# Mutational analysis of a minibinder against a DUF309 domain-containing protein

The starting design was a 64-residue minibinder directed at a DUF309 domain-containing protein from the Bacteroidota/Chlorobiota group.

Target: MIFSEQDTSDFNLGIKLFNEQQFWHAHEAWEAIWRRHPEEERVFLQGLIQLAAAYHHYISRRSFRGMVNNFKKAQSKLELFPAEYCGVKVAQLVDAINIVLELIERRGLKGFDELEAIEIVKIN

Starting design: QQRLSDPQLITIYTRLVEMYDASQRAAAAGEEDPDDEEDPDAPWDARADRIHAEWAREELRRLQ

Folding the sequences together gives this model.
């Protein structure tokens, strides 16, 4: 994947915003890249976009279905990539998603409230 | 800038096609989400998934 200077800036801005839990804005930064480059190789970006959307549904929208659907979509894309890719520790993100989805599998809707005990992952 | 090897790409593209085909089979079987979803991006996500799968299928022909 070949990034322009603006693509690199938007990618890093998305990471910063994600780690500040500004999930909607992280989503927008990565979407800007994806829209400029609608090439099929942008699957990794879509995975990050959907991860941000999942946390946005959890924190801001309080939508259980939106959260779960986006976590599943993000996992299905991110798990295809190496454990570290484009400077992102992807395996850590997949592990964080697995922890959430396993809790939801066991607890259903009760798991939504129990997520407060689980740290929101950071992209390092 | 990180580049993926051909074997890594074949693995990824094969999986993308399999996931998309599985989602189409689920839709055809009437296993659609009952619509409580409030994600305004869902139609774009589905379109992106189709684009990625179509491109992956073409790339697999080139790599194999």
């Amino acid at each position: 994947m070949i990034f322009s200077e603006q693509d690199t800036s938007d990618f890093n801005l998305g990471i910063k915003l994600f780690n500040e839990q500004q999930f909607w804005h992280a989503h927008e930064a990565w979407e800007a890249i994806w829209r400029r480059h609608p090439e099929e190789e942008r699957v990794f970006l879509q995975g990050l976009i959907q991860l941000a959307a999942a946390y946005h549904h959890y924190i801001s929208r309080r939508s259980f279905r939106g959260m779960v659907n986006n976590f599943k979509k993000a996992q299905s894309k991110l798990e295809l990539f190496p454990a570290e890719y484009c400077g992102v520790k992807v395996a850590q993100l997949v592990d964080a998603i697995n922890i959430v989805l396993e809790l939801i599998e066991r607890r259903g809707l009760k798991g939504f409230d129990e997520l407060e005990a689980i740290e929101i992952v950071k992209i390092n | 800038q990180q580049r993926l090897s051909d074997p890594q790409l074949i693995t990824i593209y094969t999986r993308l096609v399999e996931m998309y085909d599985a989602s189409q089979r689920a839709a055809a079987a009437g296993e659609e989400d009952p619509d409580d979803e409030e994600d305004p991006d869902a139609p774009w996500d589905a379109r992106a998934d189709r684009i990625h799968a179509e491109w992956a299928r073409e790339e697999l022909r080139r790599l194999q």

The binder engaged the target through its N-terminal loop, two helices and the loop connecting them. Its Gln2 and Leu4 lay against the target loop around Tyr85, while helix 1 covered target Val43, Leu80 and Phe81. Helix 2 rested on target Trp34 and formed salt bridges with target Lys73 and Lys77.

All structures and binding outcomes were computed, and none was tested experimentally. Each trial mutated the best design so far, termed the parent, and was compared with it.

## 1. D33L/E37K

With D33L/E37K, predicted binding held steady. In the connecting loop, binder Asp33 had only grazed target Arg65 and Asn69, and Leu33 found no lasting partner. Position 37 stayed off the target. Despite a new backbone hydrogen bond from binder Pro34 to target Arg65, the parent was retained.

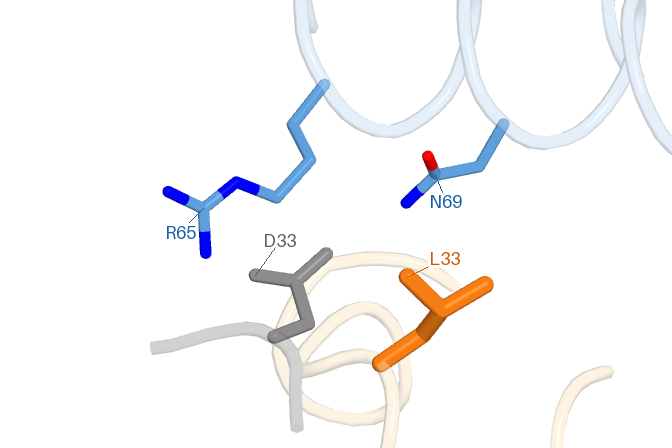
D33L near target Arg65 and Asn69, with the old side chain gray, the new one orange and target residues blue. Throughout, dashed lines are the polar contacts of just the one model drawn; the discussion ignores those that don't recur across predictions.

## 2. Q2W/D39K

The Q2W/D39K variant was impaired in modelled binding. Binder Gln2 had packed against target Tyr85 and hydrogen-bonded to the Cys86 backbone, while binder Asp39 had bonded to target Asn70. The variant could not be placed reliably, so its contacts were unknown.

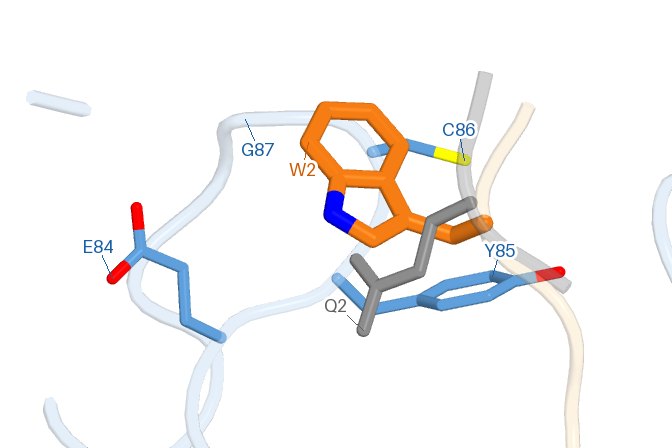
Q2W near target Glu84, Tyr85 and Cys86.

## 3. L4M/P40A

L4M/P40A caused a severe deterioration in predicted binding. Binder Leu4 had nestled against target Phe81, Pro82 and Tyr85, whereas loop residue Pro40 made little contact. No dependable pose emerged. Both replacements add flexibility, which may have loosened the fit.

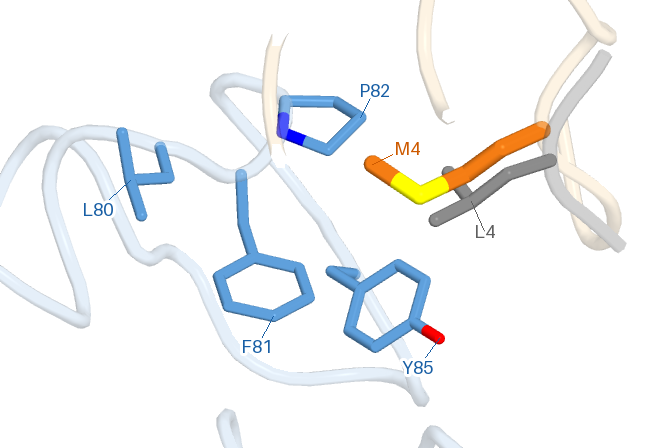
L4M beside target Phe81, Pro82 and Tyr85.

## 4. Q2W/L4M

Weaker binding was computed for Q2W/L4M. Both mutations altered the binder segment lying along target Tyr85, and the pose was again uncertain. Changes confined to this N-terminal loop were thus enough to unsettle the model.

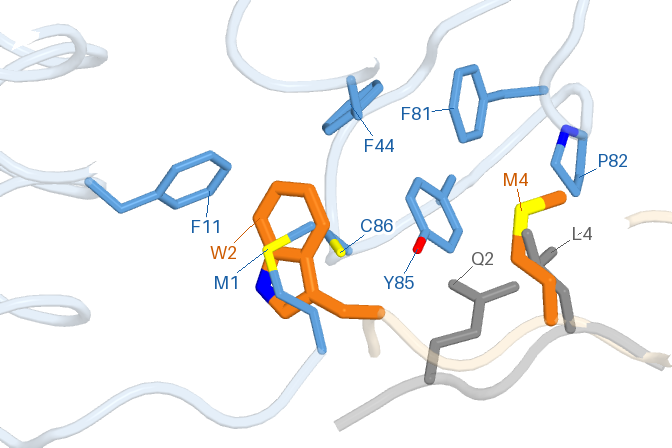
Q2W/L4M overlaid on the parent's pose, near target Phe81, Pro82, Tyr85 and Cys86.

## 5. D41F/P43A

The D41F/P43A variant was predicted to gain a great deal of affinity and became the parent. At the start of helix 2, binder Asp41 had merely brushed target Trp24. Phe41 packed against target Trp24, His27, Ala53, His56 and His57, a ring-rich pocket suited to an aromatic side chain. Binder Asp39 and Pro40 also engaged target His57 and Trp24, respectively. Position 43 remained off the target, although alanine could have helped the helix.

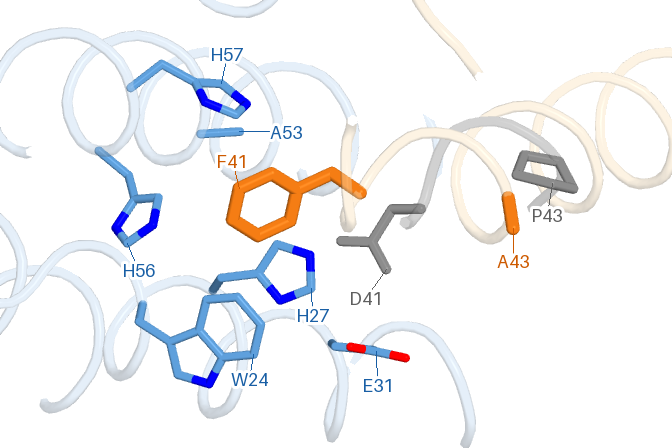
D41F/P43A with target Trp24, His27, Ala53, His56 and His57.

## 6. R15K/A48R

With R15K/A48R, modelled binding dropped. Binder Lys15 kept the packing of Arg15 on target Leu80. In helix 2, Arg48 still touched target Trp34, as alanine had, and added a salt bridge to Glu31 and a hydrogen bond to Gln46. However, binder Trp44 lost its packing on target Glu31, Gln46 and Ile49, suggesting that the long arginine displaced it.

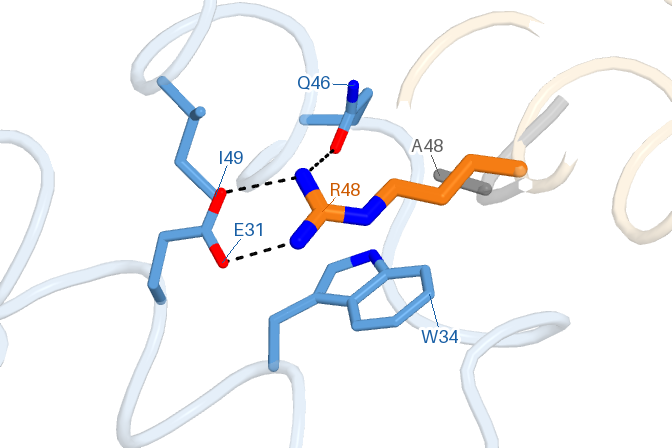
A48R among target Glu31, Trp34, Gln46 and Ile49.

## 7. Q1S/H52D

The Q1S/H52D variant showed improved predicted binding and was carried forward. The binder's first residue shifted from target Phe3 to Met1. In helix 2, His52 had contacted target Trp34, Arg42, Val43 and Gln46, whereas Asp52 kept only the hydrogen bond and packing with Trp34. Binder Trp44 reached target His27, and binder Asp45 switched from target Gln50 to Asn70. The smaller side chain may have let the helix settle differently.

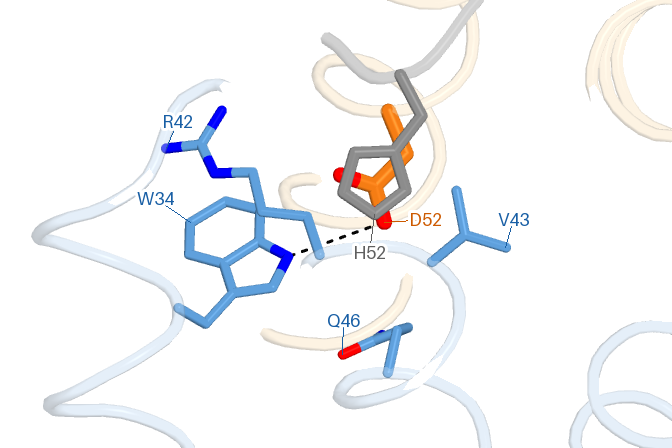
H52D beside target Trp34, Arg42, Val43 and Gln46.

## 8. M19S/I51Q

M19S/I51Q reduced computed binding. In helix 1, binder Met19 had packed on target Ser76, which the short serine scarcely reached. Binder Gln51 preserved the isoleucine's contact with target Trp34 and added a hydrogen bond to Arg42, but binder Asp45 lost its bond to target Asn70.

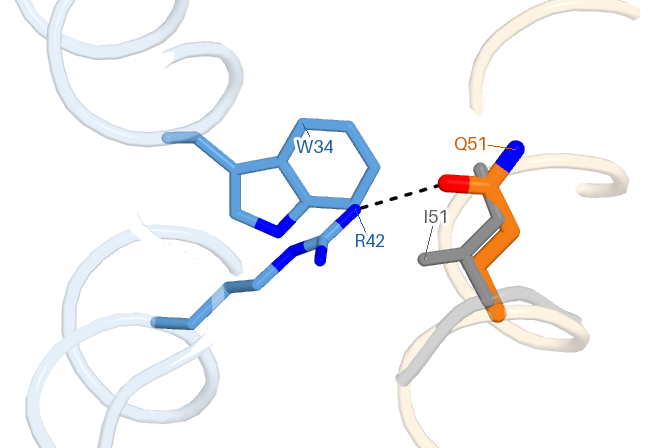
I51Q next to target Trp34 and Arg42.

## 9. A27K/F41D

Much weaker binding was computed for A27K/F41D. Binder position 27, in helix 1, stayed clear of the target. The restored Asp41 hydrogen-bonded to target His56 and touched His57, but gave up the packing on Trp24, His27 and Ala53. Neighboring loop contacts were also lost. Together with trial 5, this pointed to Phe41 as an anchor, although neither trial changed it alone.

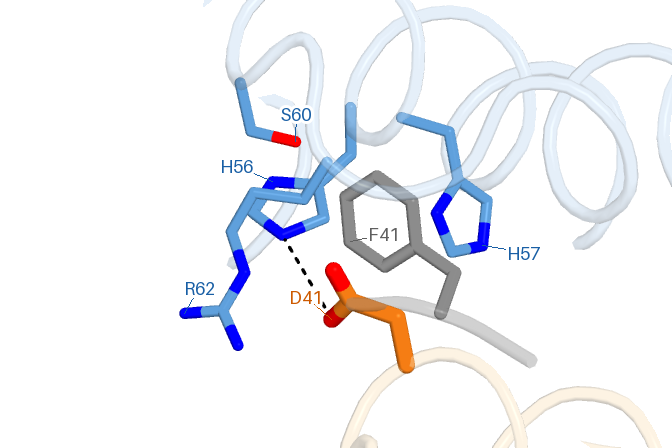
F41D near target His56, His57 and Arg62, with the parent overlaid on the variant's pose.

## 10. S1I/Y13K

The S1I/Y13K variant was predicted to lose substantial affinity. Binder Ile1 extended the serine's contact with target Met1 to Phe3, Glu41 and Cys86. In helix 1, Lys13 formed a salt bridge with target Glu40, which tyrosine had only skimmed. These gains apparently did not offset losses elsewhere: binder Pro40 and Phe41 left target His57, and binder Asp45 left target Asn70.

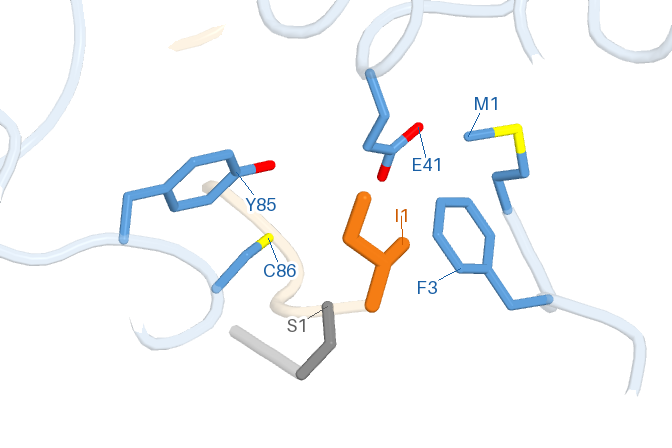
S1I among target Met1, Phe3, Glu41 and Cys86.

## 11. R3K/P40R

With R3K/P40R, predicted binding fell. Binder position 3 was peripheral with either side chain. Binder Arg40 retained the proline's packing on target Trp24 but not on His57. As in trial 3, removing the proline may have cost rigidity just ahead of helix 2.

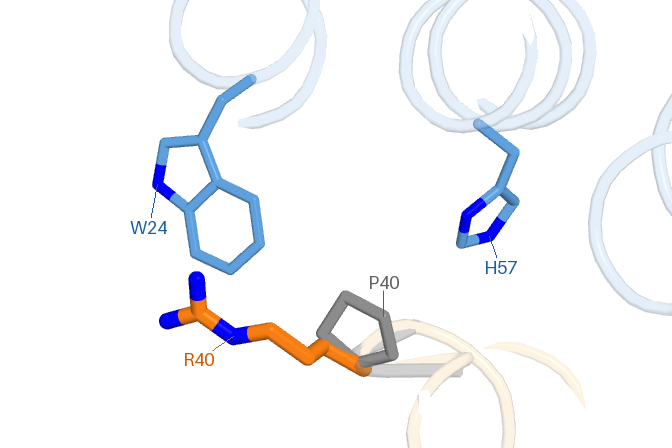
P40R near target Trp24 and His57.

## 12. W44F/D45S

The W44F/D45S variant was impaired in computed binding. In helix 2, Phe44 kept the tryptophan's contacts with target Glu31, Trp34 and Ile49 but not His27 or Arg35, consistent with its smaller ring. Binder Ser45 hydrogen-bonded to target Gln50, whereas aspartate had bonded to Asn70. Binder Ile51 also left target Trp34.

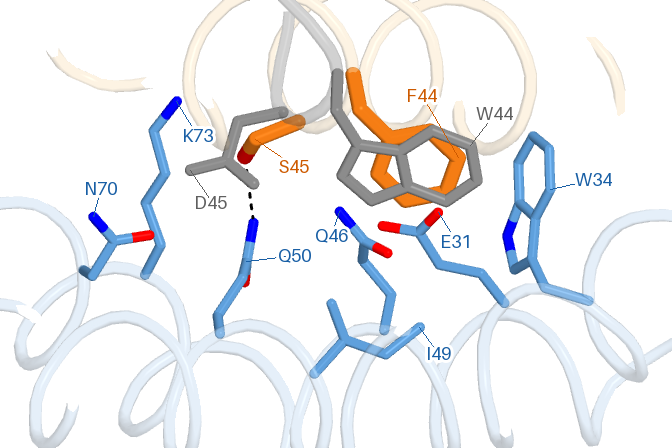
W44F/D45S with target Glu31, Trp34, Ile49, Gln50 and Asn70.

## 13. I12L/D39E

I12L/D39E sharply worsened modelled binding. In helix 1, Leu12 kept the isoleucine's contact with target Leu80 but exchanged Phe81 for Val43. Binder Glu39 moved its hydrogen bond from target His57 to His56 and formed a salt bridge with Arg62. Binder Pro40 and Phe41 lost target His57, suggesting that the longer acid shifted the loop.

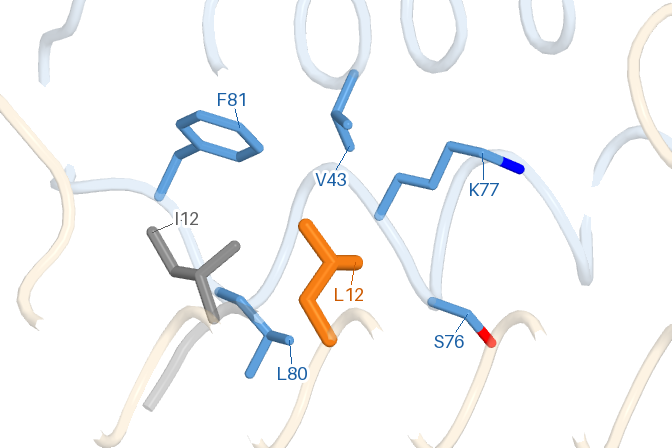
I12L near target Val43, Leu80 and Phe81.

## 14. D39N/W55F

Tighter binding was computed for D39N/W55F, which became the parent. Binder Asn39, similar in size to aspartate but neutral, preserved the hydrogen bond and packing with target His57. In helix 2, Phe55 covered target Pro38 and Glu39, as tryptophan had. The gain may have arisen indirectly, since binder Glu38 formed a salt bridge with target Arg62 and binder Asp49 bonded to target Gln46.

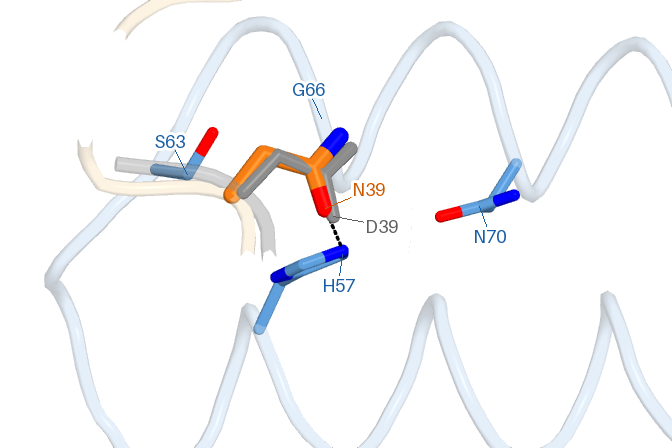
D39N near target His57, Ser63 and Asn70.

## 15. D36T/E38T

The D36T/E38T variant was predicted to lose much of its affinity. In the connecting loop, Thr36 lost the aspartate's hydrogen bond and packing with target Ser63, and Thr38 lost the glutamate's salt bridge with target Arg62. Short, neutral side chains seemed a poor match for this polar, basic stretch.

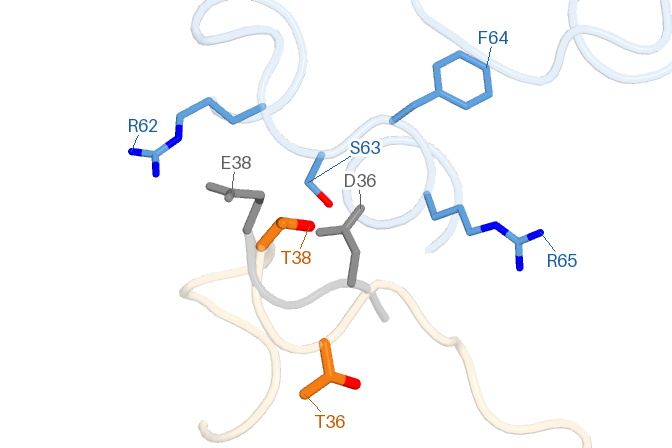
D36T/E38T beside target Arg62, Ser63 and Arg65.

## 16. Q2V/E38Y

With Q2V/E38Y, modelled binding declined. Binder Val2 lost the glutamine's hydrogen bond to the target Cys86 backbone and was left only glancing Tyr85. Binder Tyr38 still packed on target Arg62 but lacked the charge for a salt bridge.

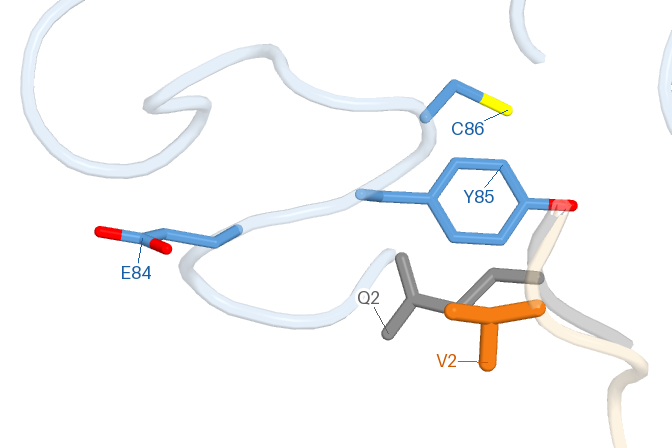
Q2V near target Glu84, Tyr85 and Cys86.

## 17. L4P/E38F

The L4P/E38F variant was severely impaired in predicted binding and had no trustworthy pose. It removed both the leucine that fitted against target Phe81, Pro82 and Tyr85 and the glutamate paired with target Arg62. Every replacement of binder Leu4 coincided with an uncertain pose, though always alongside another mutation.

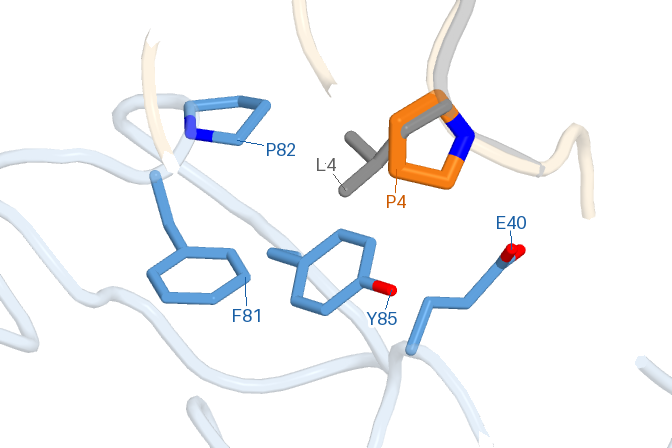
L4P overlaid on the parent's pose, near target Phe81, Pro82 and Tyr85.

## 18. M19V/D45Q

M19V/D45Q markedly lowered computed binding. Binder Val19 fell short of the methionine's packing on target Ser76, while binder Gln45 kept the aspartate's hydrogen bond to target Asn70. Binder Glu38 and Phe41 lost target Arg62 and His57, respectively, possibly reflecting a shifted pose.

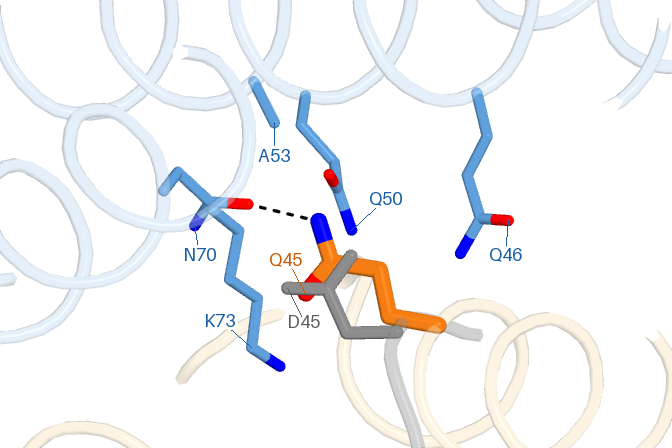
D45Q among target Gln46, Gln50, Asn70 and Lys73.

## 19. M19Q/D35R

Far weaker binding was computed for M19Q/D35R. Binder Gln19 hardly touched target Ser76, suggesting that methionine's nonpolar character mattered as well as its length. Binder Arg35 lost the aspartate's marginal contact with target Arg65, perhaps through charge repulsion. Binder Gln2 and Glu38 also lost their links to target Cys86 and Arg62.

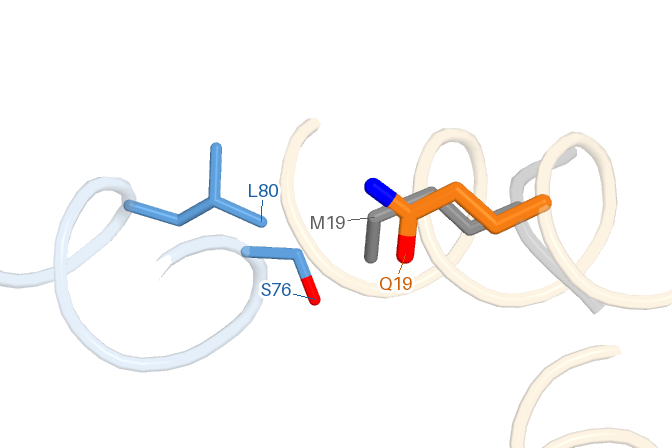
M19Q near target Ser76 and Leu80.

## Final design and target preferences

The best design came from trial 14 and combined D41F/P43A, Q1S/H52D and D39N/W55F. Its interface was modelled with confidence, and its predicted binding far exceeded that of the starting design.

Final design: SQRLSDPQLITIYTRLVEMYDASQRAAAAGEEDPDDEENPFAAWDARADRIDAEFAREELRRLQ

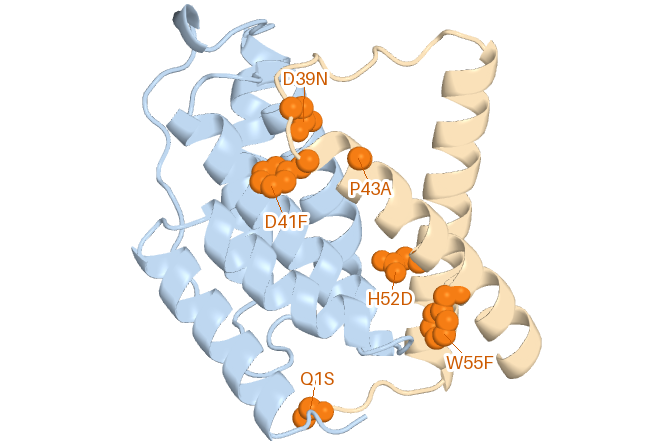
The final complex, with the target pale blue, the binder pale orange and side chains differing from the start as orange spheres.

Because mutations came in pairs, preferences at single positions remained inferences. The predictions favored two aromatic anchors on the binder: Phe41 in the pocket around target Trp24 and His57, and the larger Trp44 across target His27, Glu31, Trp34 and Ile49. Nearby, they favored a small Ala48, a nonpolar Ile51 and a short Asp52 against target Trp34, with binder Asp45 and Asp49 facing the polar patch around target Asn70, Lys73 and Lys77.

In the connecting loop, the preferred residues were acidic Asp36 and Glu38 toward target Ser63 and Arg62, a short polar Asn39 at target His57, and a rigid Pro40. Toward the N-terminus, binder Gln2 supplied a hydrogen bond to target Cys86, while binder Leu4, Ile12 and Met19 provided nonpolar packing from target Ser76 to Tyr85.

The predictions disfavored shrinking the anchors, lengthening binder residues 39 or 48, and removing the loop's acids at 36 and 38. They also argued against adding salt bridges at the expense of existing packing.